# Designing a minibinder against LptC

The target is the LPS export ABC transporter periplasmic protein LptC, from Flavobacteriia.

Target sequence: MKHKNRHRFKGALWAPLLLAAWACSNDEVAVSQLAQTFHGAMVEQEHVQIVYSDSGLAKIRVVAGLMEDYSEDAEVPRQVFRQGFRVSILDARGLETGYLKADKAVRRMSDQVWVLTGDVQVLQDGGNALYTSAMEWDRLKQEFRSESEVRILDKGEEVQGKGFVAREDLSQYTIFAVSGHFEGDENNLE

Starting binder: MKIEKYTEIHIDKDDNGQYVVSVRLDGEEYEPIFTYKSDLPLFANLDYNLQKAVEALKKVIKERQ

Co-folded model of the target and the binder:
Amino acid sequence: MKHKNRHRFKGALWAPLLLAAWACSNDEVAVSQLAQTFHGAMVEQEHVQIVYSDSGLAKIRVVAGLMEDYSEDAEVPRQVFRQGFRVSILDARGLETGYLKADKAVRRMSDQVWVLTGDVQVLQDGGNALYTSAMEWDRLKQEFRSESEVRILDKGEEVQGKGFVAREDLSQYTIFAVSGHFEGDENNLE
Amino acid sequence: MKIEKYTEIHIDKDDNGQYVVSVRLDGEEYEPIFTYKSDLPLFANLDYNLQKAVEALKKVIKERQ
Repeated sequence: MKHKNRHRFKGALWAPLLLAAWACSNDEVAVSQLAQTFHGAMVEQEHVQIVYSDSGLAKIRVVAGLMEDYSEDAEVPRQVFRQGFRVSILDARGLETGYLKADKAVRRMSDQVWVLTGDVQVLQDGGNALYTSAMEWDRLKQEFRSESEVRILDKGEEVQGKGFVAREDLSQYTIFAVSGHFEGDENNLE
Repeated sequence: MKIEKYTEIHIDKDDNGQYVVSVRLDGEEYEPIFTYKSDLPLFANLDYNLQKAVEALKKVIKERQ
């Protein structure tokens, strides 16, 4: 395992040393601050799948194109999921009955809030759904909230607006500024 | 795409509230399985379990080095 250290020519040693001395005198503070921000033992994994099961029966699947762990970051301990993020709810046969997805998710560890951005969708078993561009998923309160535009599908009706708070299971929601309501059948005039 | 094509972490809750964590990297299963106890339901533990999943992954990566 020594081939990682293939820097064998010595002629560069004293030249870089001279350059390093000048750099240190110029930007010691900036270099130190940058080193602190990157020093956390960041874990970076591609194509991550996390399966949560109960007595051998898979119940929840989390998939992401990339996961980055900053849990040891002194400023903002967090985990970041990029290049697609999907949480699947599975039935006893392993079939997806509901999901939450986004292009990116950031789990803030201090307060257990997930910040979801990009093509955010929630689909519940039974067909209730929520669509928005960005939202927070508050795990402690079991709520979704956002100031963004939203479309909610509720028992075959579609309600649109800007700004919302909803229960995780979409059983209750408030849209702050309603802008549209669609029933999708006989009642829409004709 | 270069290093890990697939990272799998499995967290299984048994009837006694014991959680067992295992890791598989590119189909290779790693022996250290560690456990922890929690009385909370599986979904209510999602965030804590995710923290434990990442801890398990870090341990496996370090041992692979």

Every structure and binding effect described here is computed rather than measured.

## The binder's helix and first strand

Consider p.Leu50Lys with p.Lys58Met, both in the binder's helix. Do they raise, lower, or preserve binding?

Result: They lower predicted binding sharply. Lys50 brings a charge against the target's hydrophobic Ile50, Phe81 and Trp114. Met58 gives up salt bridges to target Asp69 and Glu72 and a hydrogen bond to Ser71. Either change could be costly, and the starting design remains the running best.

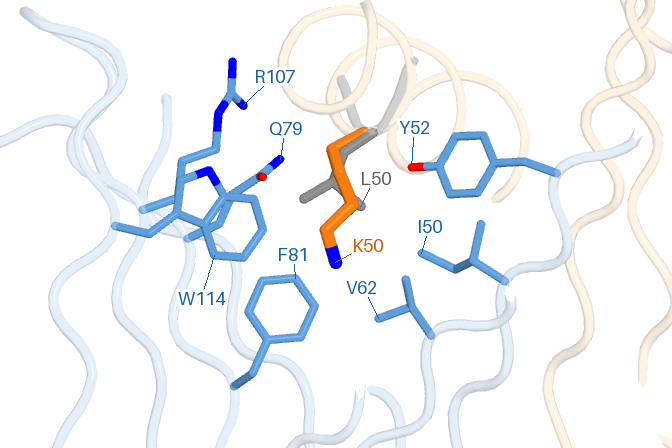
The p.Leu50Lys site near target Ile50, Phe81 and Trp114, with the old side chain gray, the new one orange and target residues blue. The close-ups each come from a single predicted structure, whose polar contacts are dashed; the discussion ignores those that don't recur across predictions.

Does the variant with p.Thr7Gln in the first strand and p.Leu42Asp in the helix bind more tightly than the running best?

Result: No, predicted binding is weaker. Gln7 still hydrogen-bonds to target Gln45 but loses the backbone bond to His47 and the contact with Val48. Asp42 gains a hydrogen bond to target Tyr52 but sits near Asp54, which may repel it.

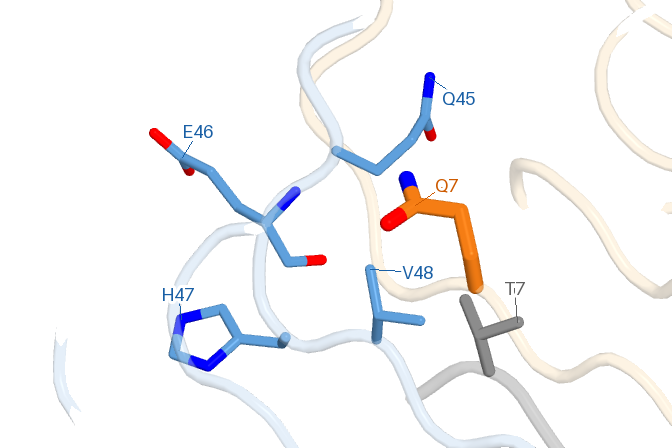
The p.Thr7Gln site with target Gln45, Glu46, His47 and Val48.

Up, down, or flat: how do the strand mutations p.Ile11Leu and p.Asp14Glu affect binding?

Result: Up, by prediction, and both carry forward. Leu11 keeps isoleucine's backbone bonds to target Val51 and Ser53 and its contact with Tyr52, while Glu14 has no lasting contact. Binder Glu8 gains a hydrogen bond to target Gln49, but other contacts fade, leaving the improvement without a clear explanation.

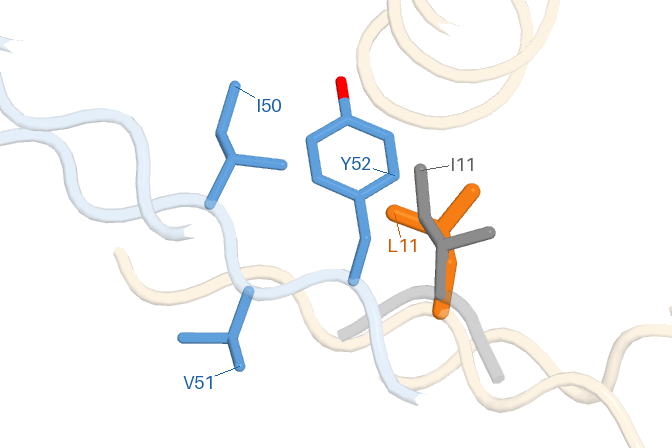
The p.Ile11Leu site with target Ile50, Val51 and Tyr52.

Do the helix mutations p.Phe43Lys and p.Asp47Leu hurt binding?

Result: Yes, they are predicted to hurt. Lys43 loses the phenyl ring's contacts with target Ile60 and Ile89. Leu47 fills space beside target Arg107, Arg139 and Trp114 but cannot reproduce aspartate's salt bridges to the arginines or its hydrogen bond to the tryptophan.

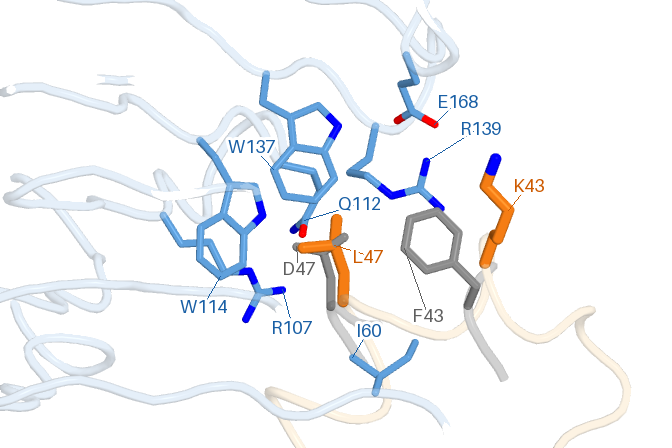
The p.Phe43Lys and p.Asp47Leu sites with target Ile60, Arg107, Trp114 and Arg139.

Is p.Glu4Tyr, in the binder's opening loop, together with p.Leu42Pro in the helix, an upgrade?

Result: Yes, a predicted upgrade, and both join the running best. Glu4 has no stable contact, whereas Tyr4 lies against target Gln45 and forms backbone hydrogen bonds with Gln45 and Glu46. Pro42 only grazes target Tyr52, Lys59 and Ile60, where leucine rests more firmly. Tyrosine may extend the strand pairing, though proline could also help by shaping the helix's start.

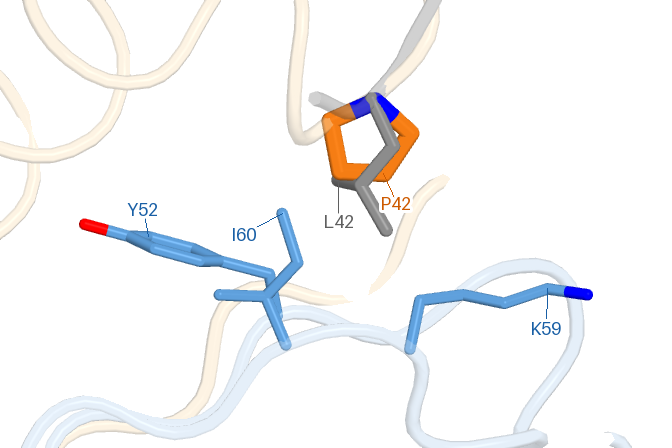
The p.Leu42Pro site with target Tyr52, Lys59 and Ile60.

Would a variant with p.Tyr19Trp in the second strand and p.Val54Ala in the helix bind more weakly or more strongly than the running best?

Result: More weakly, the prediction says. Either ring at position 19 merely brushes target Ser53. The smaller Ala54 still meets target Asp69 but no longer reaches Met67, a plausible but unisolated cause.

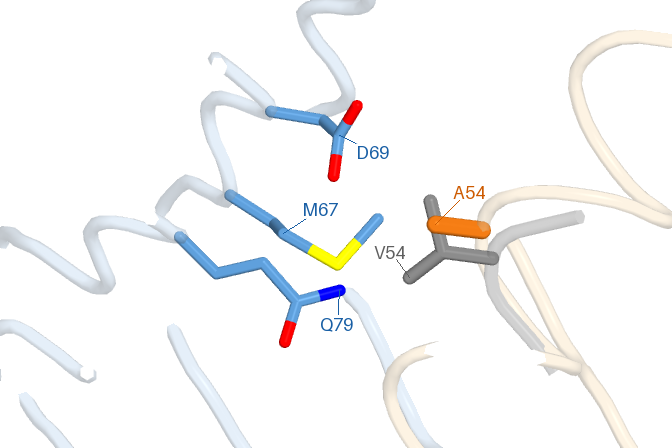
The p.Val54Ala site with target Met67, Asp69 and Gln79.

## Around the target's Arg107, Arg139 and Asp54

Consider p.Glu8Ser in the first strand with p.Asp47Ile in the helix. Do they raise, lower, or preserve binding?

Result: They lower predicted binding greatly. Ser8 hydrogen-bonds to target Gln49, which Glu8 only skims in the running best. Ile47 touches target Gln112 and Arg139 but forfeits the salt bridges and the Trp114 hydrogen bond, probably the larger effect.

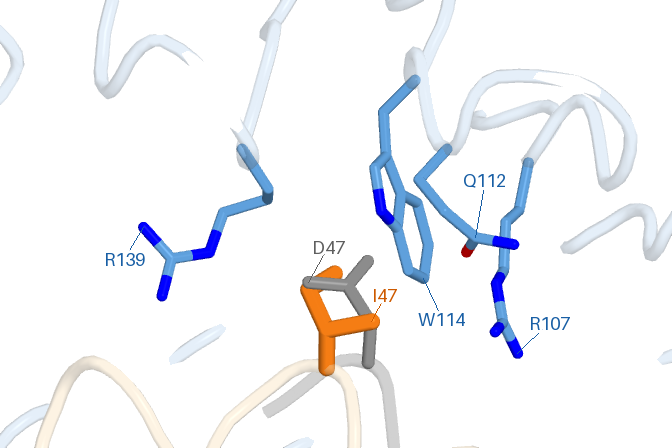
The p.Asp47Ile site with target Arg107, Gln112, Trp114 and Arg139.

Does the p.Lys13Asp variant, altered in the first strand, bind more tightly than the running best?

Result: No, modelled binding is weaker. Backbone bonds to target Ser53 and Ser55 survive, but a negative side chain replaces a positive one beside target Asp54, suggesting repulsion. Binder Asp15 also loses its hydrogen bond to target Ser55.

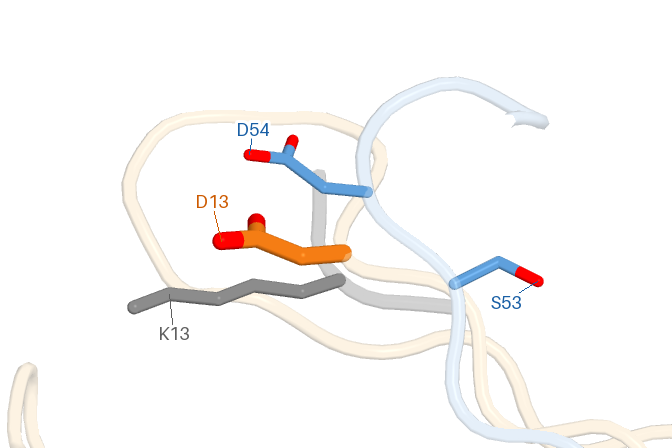
The p.Lys13Asp site with target Ser53 and Asp54.

Up, down, or flat: how does p.Lys13Tyr affect binding?

Result: Down, by prediction. Tyrosine keeps the backbone bonds and the contact with target Asp54, though binder Asp15 again releases target Ser55, and binder Lys58 loses its bridge to target Glu72. Since neutral and acidic replacements both fall short, lysine's positive charge probably matters here.

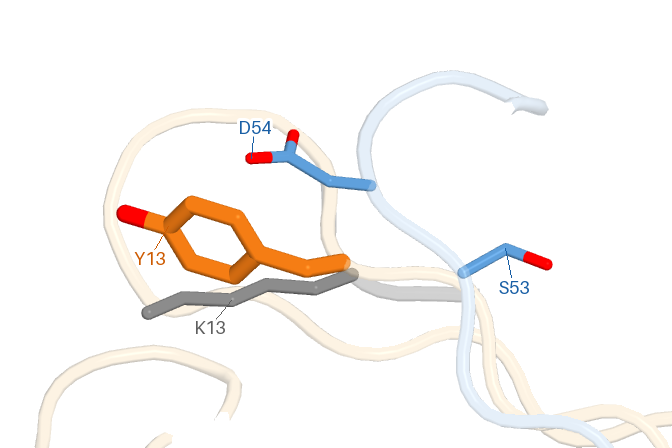
The p.Lys13Tyr site with target Ser53 and Asp54.

Does p.Asp47Val hurt binding?

Result: Yes, the predicted damage is large. Valine nestles among target Arg107, Gln112, Trp114 and Arg139 without any of aspartate's salt bridges or hydrogen bonds. This lone mutation isolates position 47 and suggests that nonpolar contact cannot replace a carboxylate between arginines.

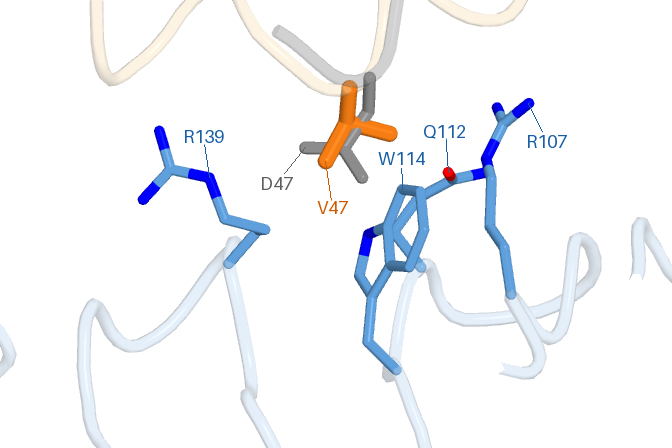
The p.Asp47Val site with target Arg107, Gln112, Trp114 and Arg139.

Is p.Asp47Trp an upgrade?

Result: No, a predicted downgrade, though milder than with valine. Tryptophan retains the backbone hydrogen bond to target Arg107 and reaches Met109, which may partly offset the missing salt bridges. Aspartate stays.

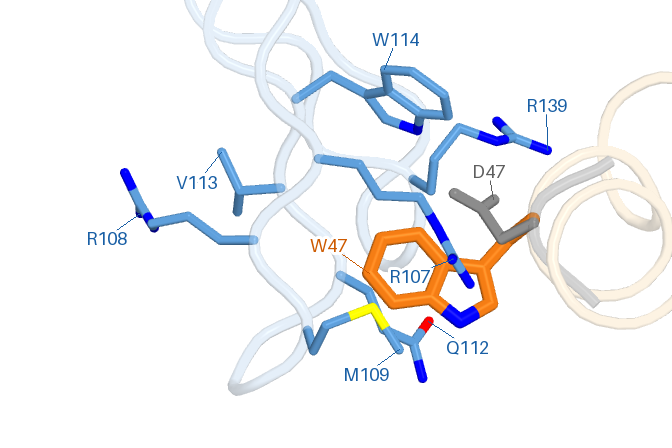
The p.Asp47Trp site with target Arg107, Met109, Gln112 and Trp114.

## The helix's hydrophobic face and the chain ends

Would a variant with the helix mutations p.Phe43Ile and p.Asn49Ser bind more weakly or more strongly than the running best?

Result: More weakly, according to the model. Ile43 keeps the backbone bond to target Arg139 but loses touch with Ile60, Ile89 and Trp137, suggesting that this patch needs phenylalanine's reach. Ser49 makes fainter contact with target Tyr52 than asparagine does. Their separate effects are unknown.

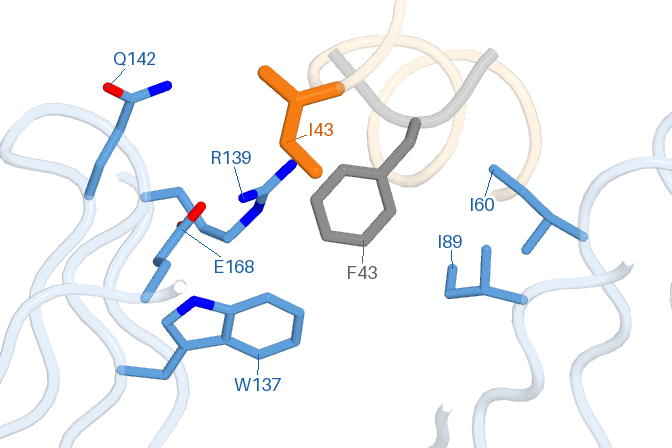
The p.Phe43Ile site with target Ile60, Ile89, Trp137 and Arg139.

Consider p.Gln65Leu, at the binder's C-terminus. Does it raise, lower, or preserve binding?

Result: It lowers predicted binding. Neither side chain stays in contact with the target, and although binder Phe43 newly meets target Glu168, the contacts do not explain the decline.

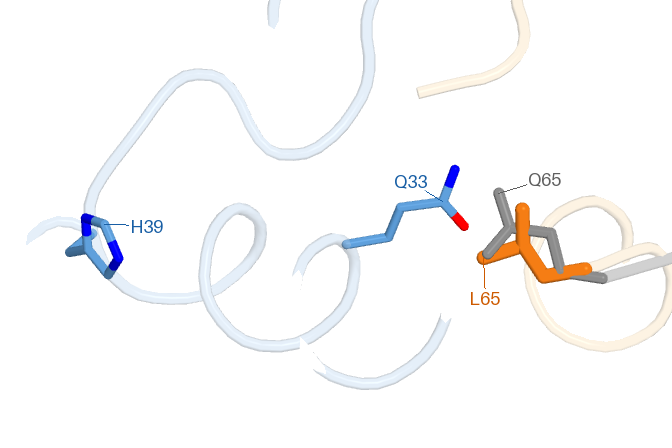
The p.Gln65Leu site with target Gln33 and His39.

Does the variant with p.Tyr4Glu in the opening loop and p.Lys59Glu in the helix bind more tightly than the running best?

Result: No, predicted binding is weaker. Restoring Glu4 removes the bonds to target Gln45 and Glu46, and binder Lys5 loses its backbone bond to target His47. This fits a useful role for Tyr4, although Glu59, which like the lysine makes no lasting contact, could contribute indirectly.

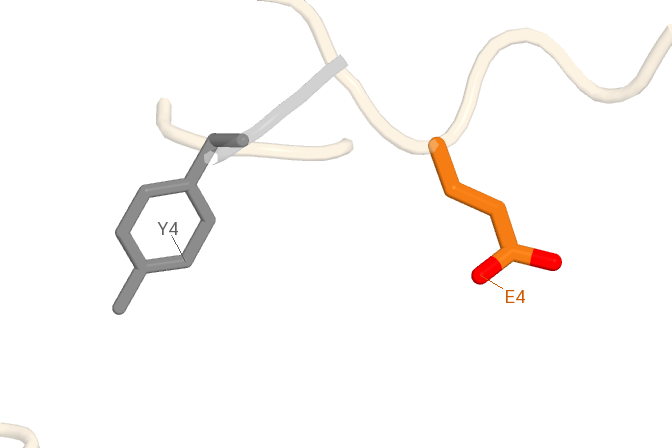
The p.Tyr4Glu site, with no target residue close enough to draw.

Up, down, or flat: how do p.Lys5Asp and p.Gln65Arg, near opposite ends of the binder, affect binding?

Result: Down, by prediction. Asp5 preserves the backbone bond to target His47 but puts a negative charge near Glu46, a possible source of repulsion. Arg65, like glutamine, finds no stable partner, yet it cannot be excluded, since leucine there also scores below the running best.

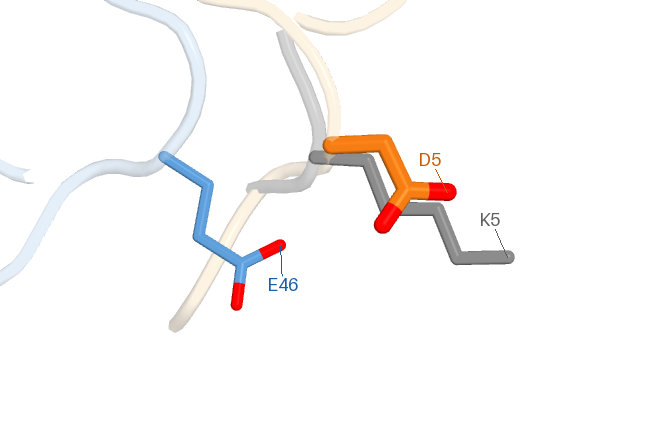
The p.Lys5Asp site with target Glu46.

## Beside the target's Tyr52

Does the helix mutation p.Leu46Glu hurt binding?

Result: Yes, it is predicted to hurt. Glu46 gains a salt bridge to target Arg139 but abandons leucine's contacts with Tyr52 and Trp137. The binder shifts, and its Phe43 leaves target Ile60, Ile89 and Trp137. The new ion pair apparently cannot repay the lost hydrophobic fit.

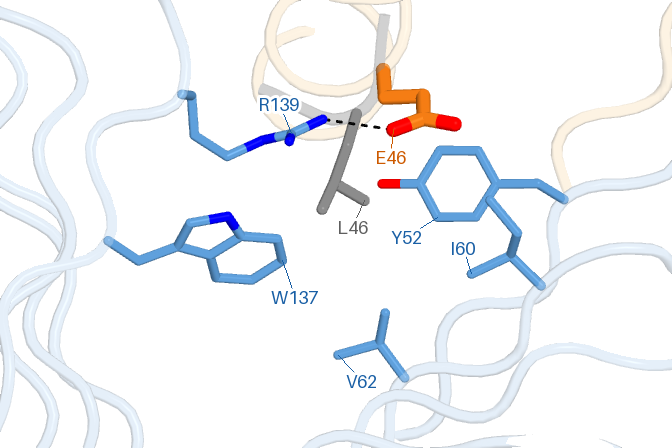
The p.Leu46Glu site with target Tyr52, Ile60, Trp137 and Arg139.

Is p.Asn49Gly, also in the helix, an upgrade?

Result: Yes, a predicted upgrade, and it carries forward. Glycine has only slight contact with target Tyr52, where asparagine leans against the ring. Meanwhile binder Pro42 settles against that tyrosine and binder Phe43 reaches target Glu168. Removing the side chain may let the helix seat better; the earlier serine, paired with p.Phe43Ile, does not test this cleanly.

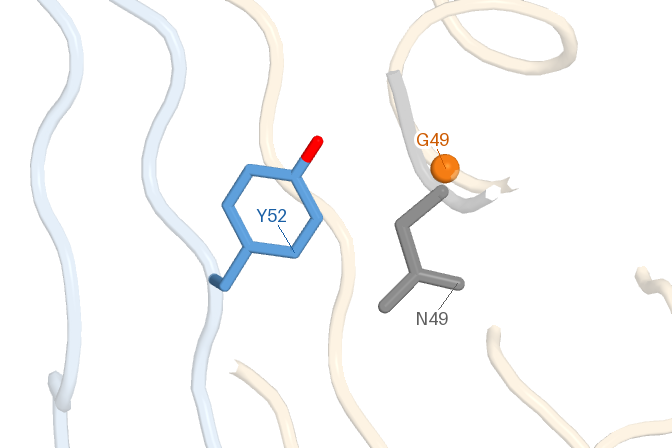
The p.Asn49Gly site with target Tyr52.

## What the target wants from a binder

The best design overall carries p.Glu4Tyr, p.Ile11Leu, p.Asp14Glu, p.Leu42Pro and p.Asn49Gly. It is predicted to bind far better than the starting design, with a confidently modelled interface.

Final binder: MKIYKYTEIHLDKEDNGQYVVSVRLDGEEYEPIFTYKSDLPPFANLDYGLQKAVEALKKVIKERQ

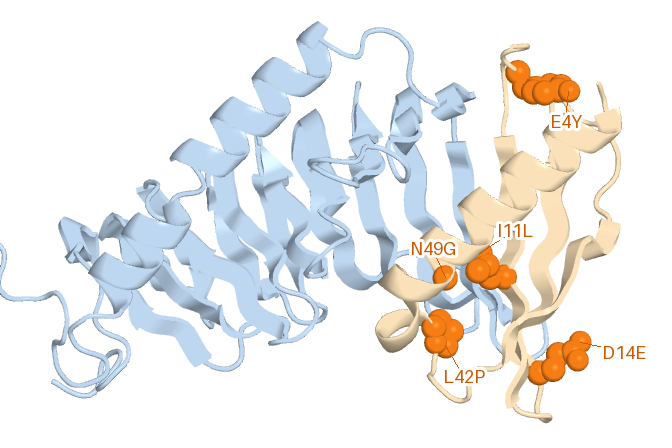
The final complex, with the target pale blue, the binder pale orange and side chains that differ from the start as orange spheres.

The predictions favor a binder strand whose Thr7, Ile9, Leu11 and Lys13 pair through their backbone with the target from His47 to Ser55, keeping a positive side chain beside target Asp54. Binder Tyr4 accompanies an improvement, though its contacts do not persist in the final model.

On the binder's helix, they most clearly favor Asp47, bridging target Arg107 and Arg139 and hydrogen-bonding to Trp114. Around it they favor hydrophobic residues: Leu46 against target Tyr52 and Trp137 and, on evidence from paired mutations, Phe43 against Ile60 and Ile89, Leu50 against Phe81 and Trp114, and Val54 against Met67. Binder Lys58 complements target Asp69 and Glu72, while glycine is preferred to asparagine at binder position 49.

The predictions argue against nonpolar replacements for binder Asp47, charges on the helix's hydrophobic face, and new acidic side chains near target Glu46 or Asp54.